The target was a Cro transcriptional regulator, or possibly one domain of it. Its site comprised several helical segments and a short loop, and the binder was an antibody Fv. All structures and binding effects described here were computed, and none were measured.

Target sequence: MSSFKTIISHCGVIHIAKAAKISPRAVYKWLARDCLPRTEFTGETNYSEIISDLSGGTYSPDEVRAAGRYQPNQAA

Starting Fv: VH: EVQLLQSGAELVRPGALVKLSCKASGFTITSINVHWVKQRPEQGLEWFGWINPKYDYIIYDPKFQGKASITADTSSNTAYLQLSSLTSEDTAVYYCAGAKLRHRELPYWGQGTSVTVSS VL: DVLMTQTPLSLPVSLGDQASISCRSSQSLVASNGNNNLEWYLQKPGQSPKLLIYKASNRASGVPDRFSGSGSGTDFTLKISRVEAEDLGVYYCFQGLHYPYTFGGGTKLEIK

The two are predicted to dock like this:
């Protein structure tokens, strides 16, 4: 399980969706892509800060953002 | 500067219910996570839950689910712990402890509230 | 639950001695970001616990440098290079990675 998926699982999809005021479908979409949406890296959203808060401080916003940055999939 | 001020000692009978308070001073309670820790007489520390008051997000130790109810009231800047169906096993000092948001460590501790359950 | 085993349960020392306290966890405390989610607390008689060390090896603000934490994964150590009277009390390790979070059973540091 990727570090991004581990972080999301630690916090819980439903809890993230509620705190971020988005649908759970949006969070499941992040999981399917193994990355956060583009808006998080343009500064338009603060999802990494919210996820960090829900982690109880286990992960900093920068660590969440780094884990959720787009990376090419494994050769599959 | 940051202080967590807990309510006074409670002497109660078995089967009763108590509600303990933990008031934040020098900051707003939404700027921290509040953890609750139990210490039975001459025994160790036992964590049993935390709340993020900003998101009303609560995690319990399953062993305390139903026994403990953790809440926060942002308007009074206070976190609460309600204990129900009290028995002699609930006799303990109950601490609240605070972490800054995005920090895991607990640098801020209340003075503890002693709860004594006697027949 | 993650079991946190501290040894020794009681550690009698003379002032000025080095003290070493062990904490072993039943599961790894390394998060996916590489951090060890292990803290050390001191509870002096009649007082609330006080944070000493977080992330296994970082000293909290105001903690003297005679305190040092080390270890990774499942095995952790707290060392006090020169014990002073103010260091007496019960030391607890604490893991904050796996719910429910758990403390070790405590190590009482006391004068011989």

The prefixes H: and L: mark the heavy and light chains, each numbered sequentially rather than by an antibody scheme; unprefixed residues belong to the target. The site included helical residues His10, His15, Lys18, Ala19, Ile50, Asp53 and Leu54, and the loop from Gly56 to Tyr59. Each mutant was built from and compared with the reference, the best design up to that point.

## Mutant 1

H:p.Tyr57Ser replaced a CDR-H2 tyrosine that lay against His15 and Leu54 and hydrogen-bonded to the Cys11 backbone. It yielded a tighter predicted binder, which became the reference. The serine hydrogen-bonded to His15, and neighbouring H:Asp56 gained a salt bridge and a backbone hydrogen bond to Lys18. The smaller side chain may have let the loop settle against this helix, outweighing lost light-chain packing at Tyr59.

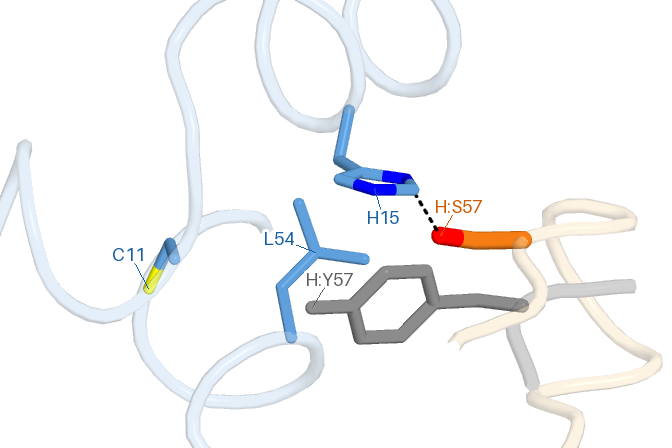
H:p.Tyr57Ser near Cys11, His15 and Leu54, with the old side chain gray, the new one orange and target residues blue. Dashes in these pictures mark polar contacts in a single prediction; the discussion ignores those that don't recur across predictions.

## Mutant 2

In H:p.Asn52Lys + H:p.Tyr55Lys + L:p.Tyr99His, the central contact was H:Tyr55, which rested against Ala19, Ile50, Asp53 and Leu54 and hydrogen-bonded to Asp53. H:Asn52 only grazed Asp53, and L:Tyr99 grazed His10 and Leu54. Predicted affinity fell sharply, and the Fv could not be placed reliably. Exchanging an aromatic ring for a charge on a largely nonpolar patch was a plausible cause, although no replacement was isolated.

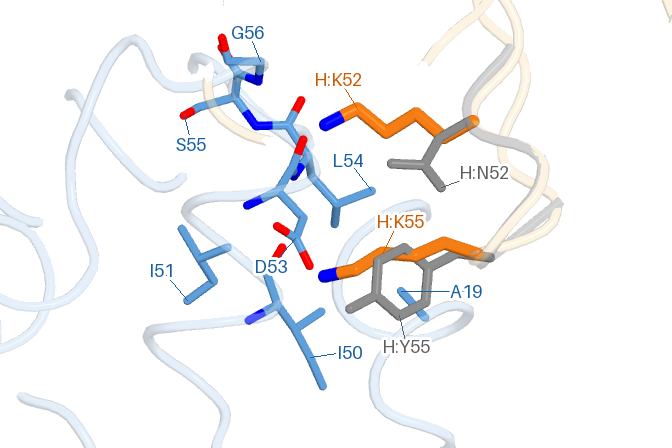
H:p.Tyr55Lys and H:p.Asn52Lys near Ala19, Ile50, Asp53 and Leu54, overlaid on the reference pose.

## Mutant 3

H:p.Lys54Arg + H:p.Ile59Asn + L:p.Tyr99Leu altered a salt bridge to Asp53, packing against His15, and a marginal contact with His10 and Leu54, respectively. The predicted interface was much poorer than the reference's, with no dependable binding geometry. Arginine preserved the charge, whereas the other replacements removed nonpolar or aromatic surface, but their contributions could not be separated.

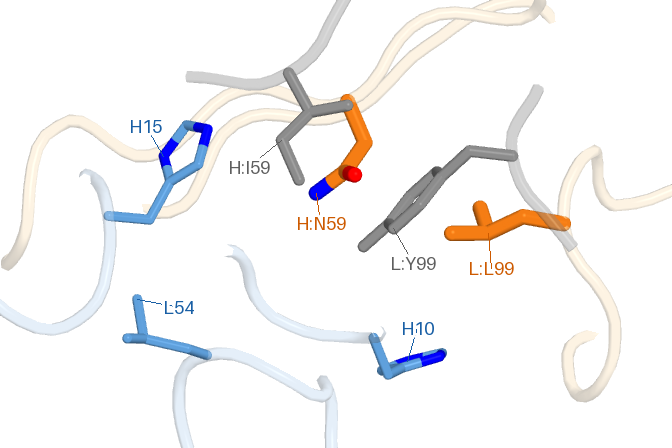
L:p.Tyr99Leu and H:p.Ile59Asn with His10, His15 and Leu54.

## Mutant 4

H:p.Arg104Gln changed a CDR-H3 arginine that hydrogen-bonded to Thr58 and the Ser55 backbone. Modelled in complex with the target, the mutant appeared to bind more strongly and became the reference. Glutamine gave up the Ser55 bond but both bonded to and nestled against Thr58, while L:Ala31 regained contact with Tyr59. It probably fitted the target loop better than the bulky guanidinium group had.

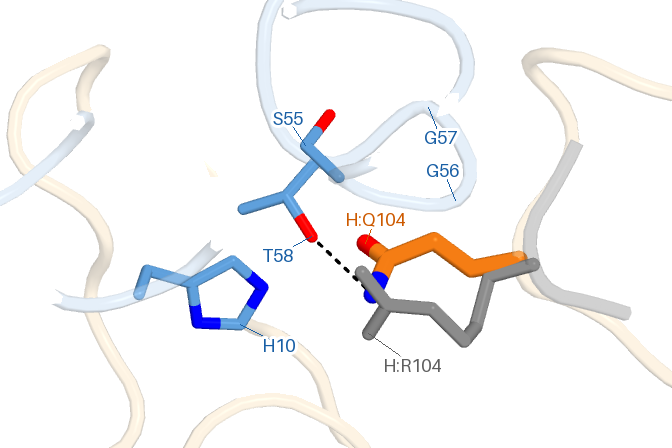
H:p.Arg104Gln beside Ser55, Gly56, Gly57 and Thr58.

## Mutant 5

H:p.Ile58Phe enlarged a CDR-H2 residue that had only brushed His15. The result was a far looser predicted binder. The new residue bonded to His15 through its backbone, and a few contacts formed elsewhere, but H:Gln104, L:Ala31 and L:Asn33 all lost interactions with Thr58 or Tyr59. Accommodating the ring may have disturbed the fit across the site.

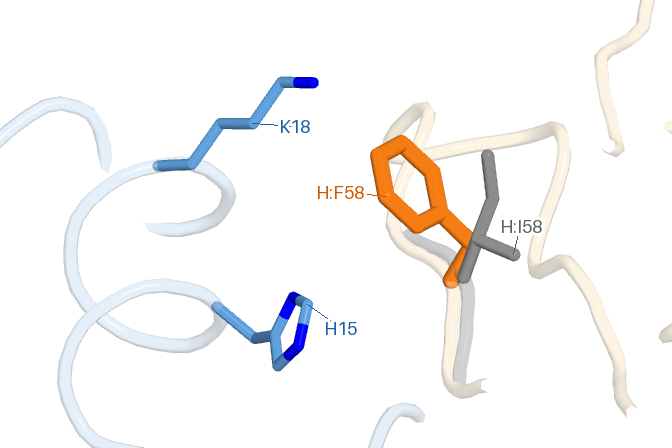
H:p.Ile58Phe with His15 and Lys18.

## Mutant 6

L:p.Tyr99Ile replaced a CDR-L3 tyrosine that by then lay against His10. Much of the predicted affinity was lost. Isoleucine scarcely reached the histidine, suggesting that a short, branched side chain could not span the gap at this position.

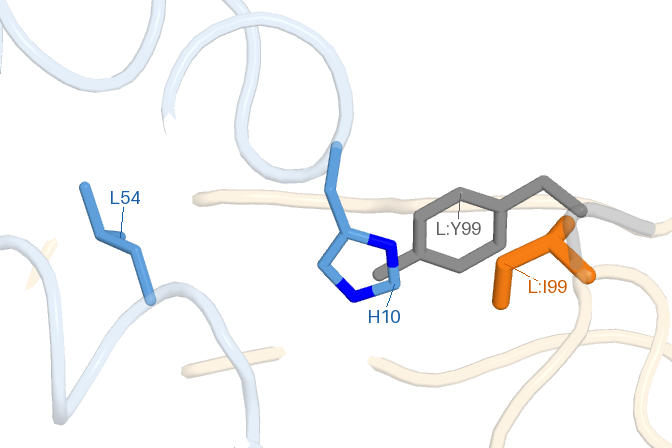
L:p.Tyr99Ile with His10 and Leu54.

## Mutant 7

H:p.Tyr55Met exchanged the ring that covered Ala19, Ile50, Asp53 and Leu54 and hydrogen-bonded to Asp53. The computed interface was far worse than the reference's. The pose shifted, leaving methionine against Glu49 and Ile50. New polar contacts formed, but the salt bridges from H:Lys54 to Asp53 and H:Asp56 to Lys18 broke. Hydrophobicity alone seemed insufficient, and the tyrosine's shape and hydroxyl probably held CDR-H2 in register.

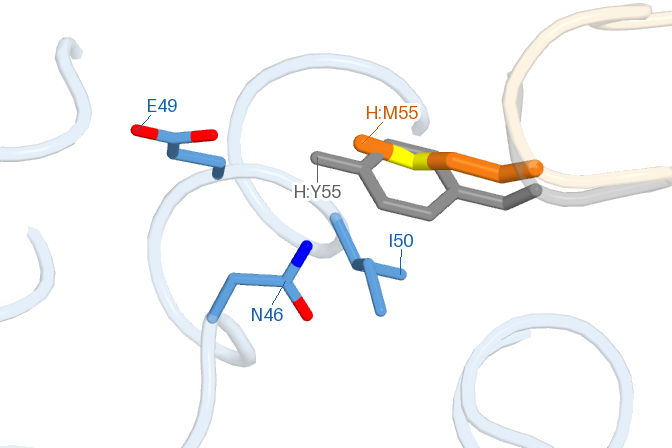
H:p.Tyr55Met near Asn46, Glu49 and Ile50, with the old binder overlaid on the new pose.

## Mutant 8

H:p.Arg102Ile replaced a CDR-H3 arginine that formed a salt bridge with Asp53 and leaned on Pro61. In the modelled complex, the mutant was a much weaker binder. Isoleucine retained only the Pro61 contact, and H:Lys54 and H:Tyr55 also lost their polar bonds to Asp53. Despite some light-chain gains, leaving this carboxylate without those partners was probably costly.

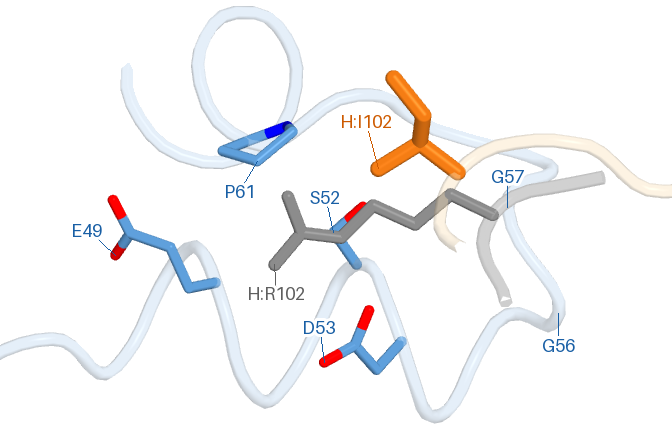
H:p.Arg102Ile near Glu49, Ser52, Asp53 and Pro61.

## Mutant 9

H:p.Asn52Ile + H:p.Arg102Gln + L:p.Tyr99Arg changed, respectively, a marginal neighbour of Asp53, the arginine engaging Asp53 and Pro61, and the tyrosine against His10. Together they yielded a tighter predicted binder, the new reference. H:Ile52 met Leu54, which H:Tyr55 relinquished. H:Gln102 hydrogen-bonded to Asp53 and contacted Ser52 and Pro61, while L:Arg99 reached the Leu54 backbone. H:Leu101 also settled against Asp53, and CDR-L1 gained contacts with Tyr59. No single replacement could be credited, but a neutral hydrogen-bond donor evidently could serve at H:102 in this setting.

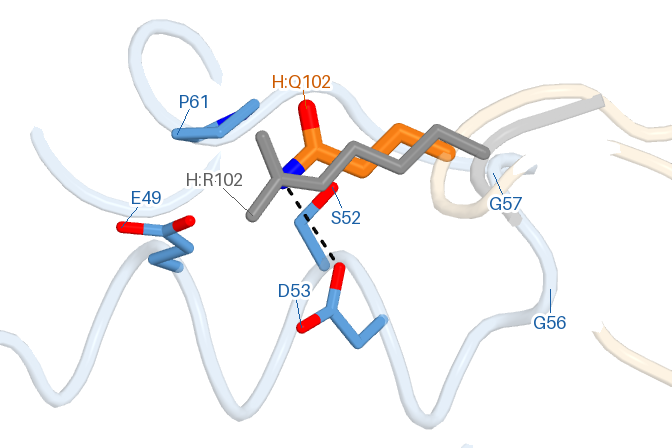
H:p.Arg102Gln near Glu49, Ser52, Asp53 and Pro61.

## Mutant 10

H:p.Ile29Leu altered a CDR-H1 residue with no sustained target contact. Predicted affinity was essentially neither gained nor lost, and the reference was kept. Leucine likewise stayed clear of the target, as expected for a conservative exchange outside the interface.

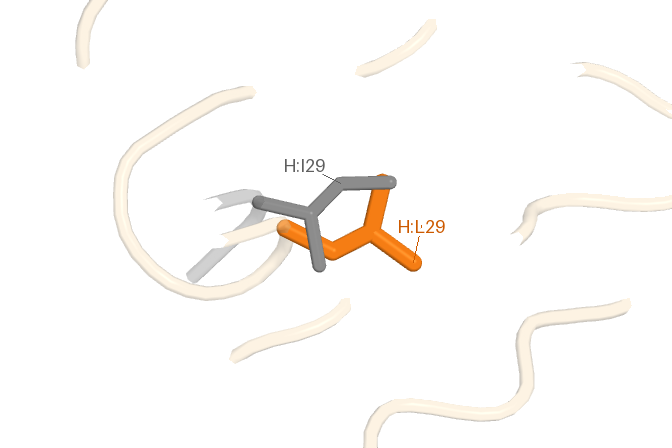
H:p.Ile29Leu, with no target residue close enough to be drawn.

## Mutant 11

In H:p.Asn33Ser + H:p.Gln102Arg + H:p.Gln104His, the asparagine had skimmed Asp53 and Gly56. H:Gln102 had engaged Ser52, Asp53 and Pro61, and H:Gln104 had engaged Gly57 and Thr58. The predicted interface was about equal to that of the reference, which was retained. H:Ser33 made no lasting contact, H:Arg102 restored its salt bridge to Asp53, and H:His104 bonded to Thr58 and the Gly56 backbone. CDR-L1, however, lost its hold on Tyr59, so gains and losses may have cancelled.

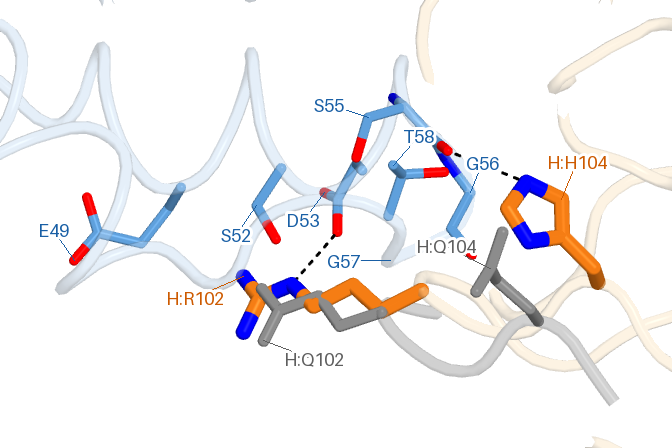
H:p.Gln102Arg and H:p.Gln104His near Asp53, Gly56, Gly57 and Thr58.

## Mutant 12

H:p.Lys100Glu reversed the charge of a CDR-H3 residue that had no steady partner on the target. The modelled mutant seemed no different as a binder and was not carried forward. Glutamate also made no steady contact, although H:Gln102 gained a hydrogen bond to Glu49. This position was probably too remote for its charge to matter.

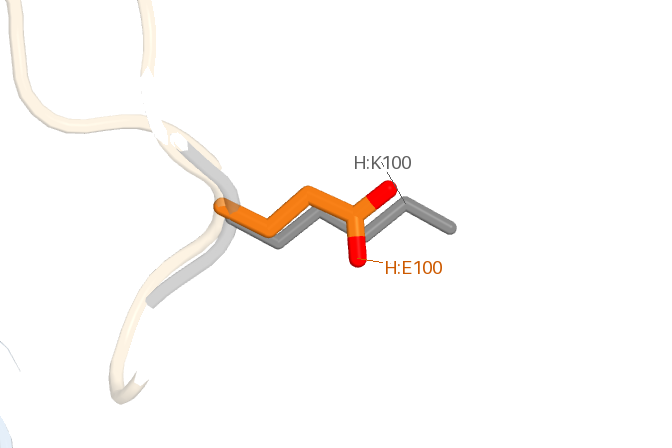
H:p.Lys100Glu, with no target residue near enough to be shown.

## Mutant 13

H:p.Tyr55Asp replaced the tyrosine that lay across Ala19, Ile50 and Asp53 and hydrogen-bonded to the last. It yielded a much looser predicted binder, for which no credible pose emerged. Aspartate presumably left the nonpolar patch uncovered while bringing a negative charge close to Asp53.

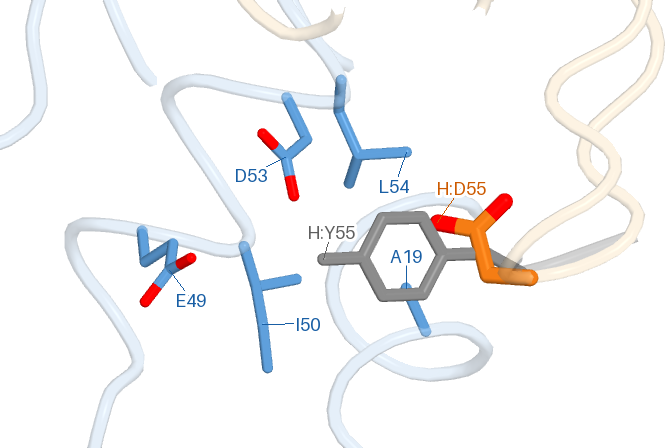
H:p.Tyr55Asp near Ala19, Glu49, Ile50 and Asp53, overlaid on the reference pose.

## Mutant 14

H:p.Lys54Tyr + H:p.Tyr55Lys + L:p.Leu97Met swapped the lysine that salt-bridged Asp53 with the tyrosine covering Ala19, Ile50 and Asp53, and changed a CDR-L3 leucine at the fringe of His10 and Thr58. Predicted affinity dropped steeply, and the Fv's placement became uncertain. The replacements were not separated, but the result suggested that the ring and the charge were each needed in their original places.

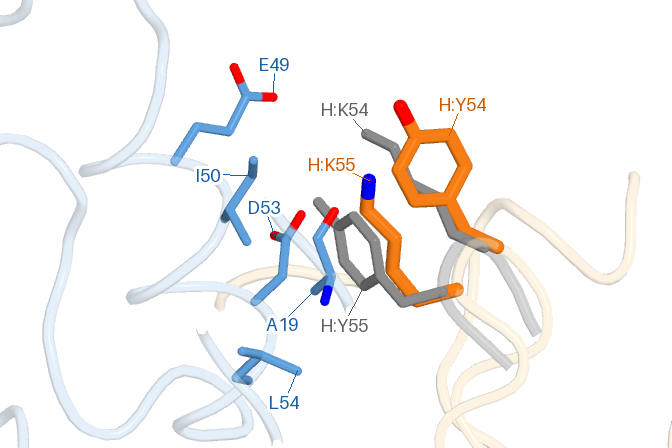
H:p.Tyr55Lys and H:p.Lys54Tyr near Ala19, Ile50 and Asp53, overlaid on the reference pose.

## Mutant 15

H:p.Gln104Lys replaced the glutamine that rested against Gly57 and Thr58 and hydrogen-bonded to the latter. The computed interface roughly matched that of the reference, which was kept. Lysine preserved both interactions with Thr58. Positive charge was therefore unlikely to have been arginine's drawback here, and a close fit to Thr58 seemed more relevant.

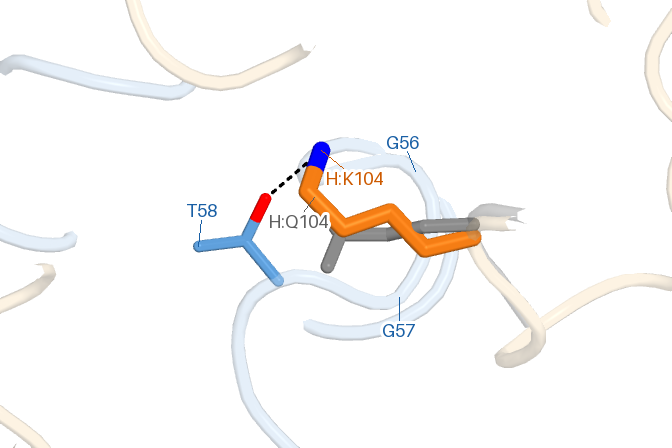
H:p.Gln104Lys beside Gly56, Gly57 and Thr58.

## Mutant 16

H:p.Ser57Tyr + H:p.Ile58Thr + H:p.Gln104Thr changed the serine bonded to His15, the isoleucine just reaching His15, and the glutamine engaging Gly57 and Thr58. The modelled mutant appeared to be a weaker binder. H:Tyr57 again lay against His15 and Leu54, H:Thr58 had no stable contact, and H:Thr104 only grazed Gly56. H:Asp56 lost its backbone bond to Lys18, and L:Asn33 lost Glu63. Both the restored bulk at H:57 and the shorter reach at H:104 could have contributed.

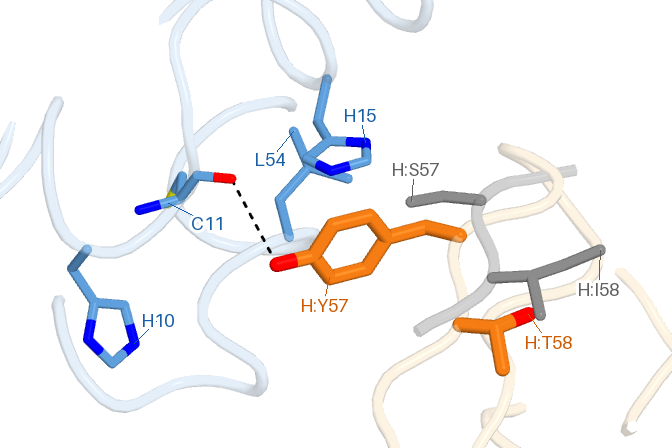
H:p.Ser57Tyr and H:p.Ile58Thr with His10, Cys11, His15 and Leu54.

## Mutant 17

H:p.Asn33Ile replaced a CDR-H1 asparagine in faint contact with Asp53 and Gly56. It yielded a tighter predicted binder and became the reference. Isoleucine touched the same residues just as lightly, and H:Gln102 lost its contact with Ser52, so the contacts did not explain the gain.

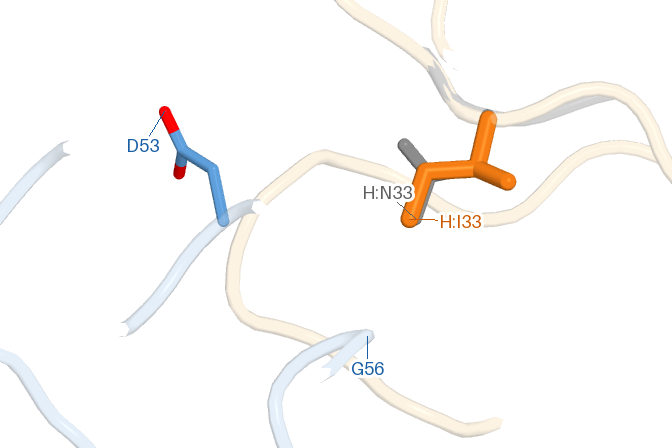
H:p.Asn33Ile with Asp53 and Gly56.

## Final design and target preferences

Mutant 17 was the best design overall, carrying H:p.Asn33Ile + H:p.Asn52Ile + H:p.Tyr57Ser + H:p.Arg102Gln + H:p.Arg104Gln + L:p.Tyr99Arg. Its interface was modelled with confidence, and it was predicted to bind far better than the starting Fv.

Final Fv: VH: EVQLLQSGAELVRPGALVKLSCKASGFTITSIIVHWVKQRPEQGLEWFGWIIPKYDSIIYDPKFQGKASITADTSSNTAYLQLSSLTSEDTAVYYCAGAKLQHQELPYWGQGTSVTVSS VL: DVLMTQTPLSLPVSLGDQASISCRSSQSLVASNGNNNLEWYLQKPGQSPKLLIYKASNRASGVPDRFSGSGSGTDFTLKISRVEAEDLGVYYCFQGLHRPYTFGGGTKLEIK

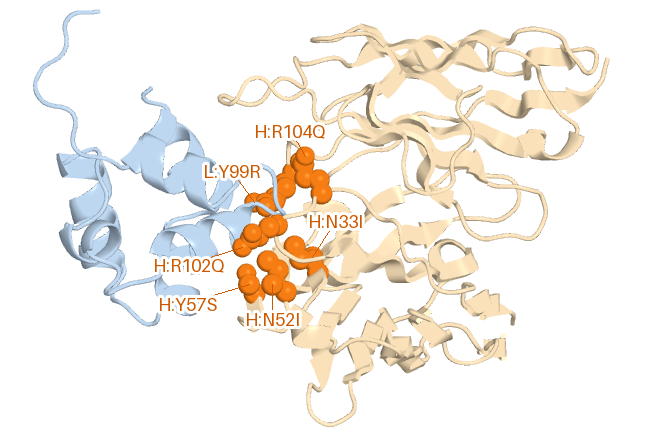
The final complex, with the target pale blue, the binder pale orange and side chains differing from the start as orange spheres.

The predictions favored an interface centred on Asp53 and the nonpolar patch beside it. Tyrosine at H:55 covered Ala19 and Ile50 while bonding to Asp53, which also received a salt bridge from H:Lys54 and a polar partner, glutamine or arginine, at H:102. H:Ile52 and H:Trp50 supplied packing against Leu54 and Gly56.

Around this core, the models favored a small polar residue at H:57, facing His15, with H:Asp56 paired to Lys18. H:104 suited glutamine or lysine, able to both touch and hydrogen-bond to Thr58. L:99 appeared to need reach, supplied by tyrosine or, in the final design, by arginine bonded to the His10 and Leu54 backbones. CDR-L1 residues L:Ala31 to L:Asn33 held Thr58, Tyr59 and Glu63, and isoleucine was preferred to asparagine at H:33 for unclear reasons.

The predictions disfavored every tested replacement of H:Tyr55, as well as isoleucine at H:102 or L:99 and aromatic bulk at H:57 or H:58. Changes at H:29 and H:100, away from the target, offered no predicted benefit.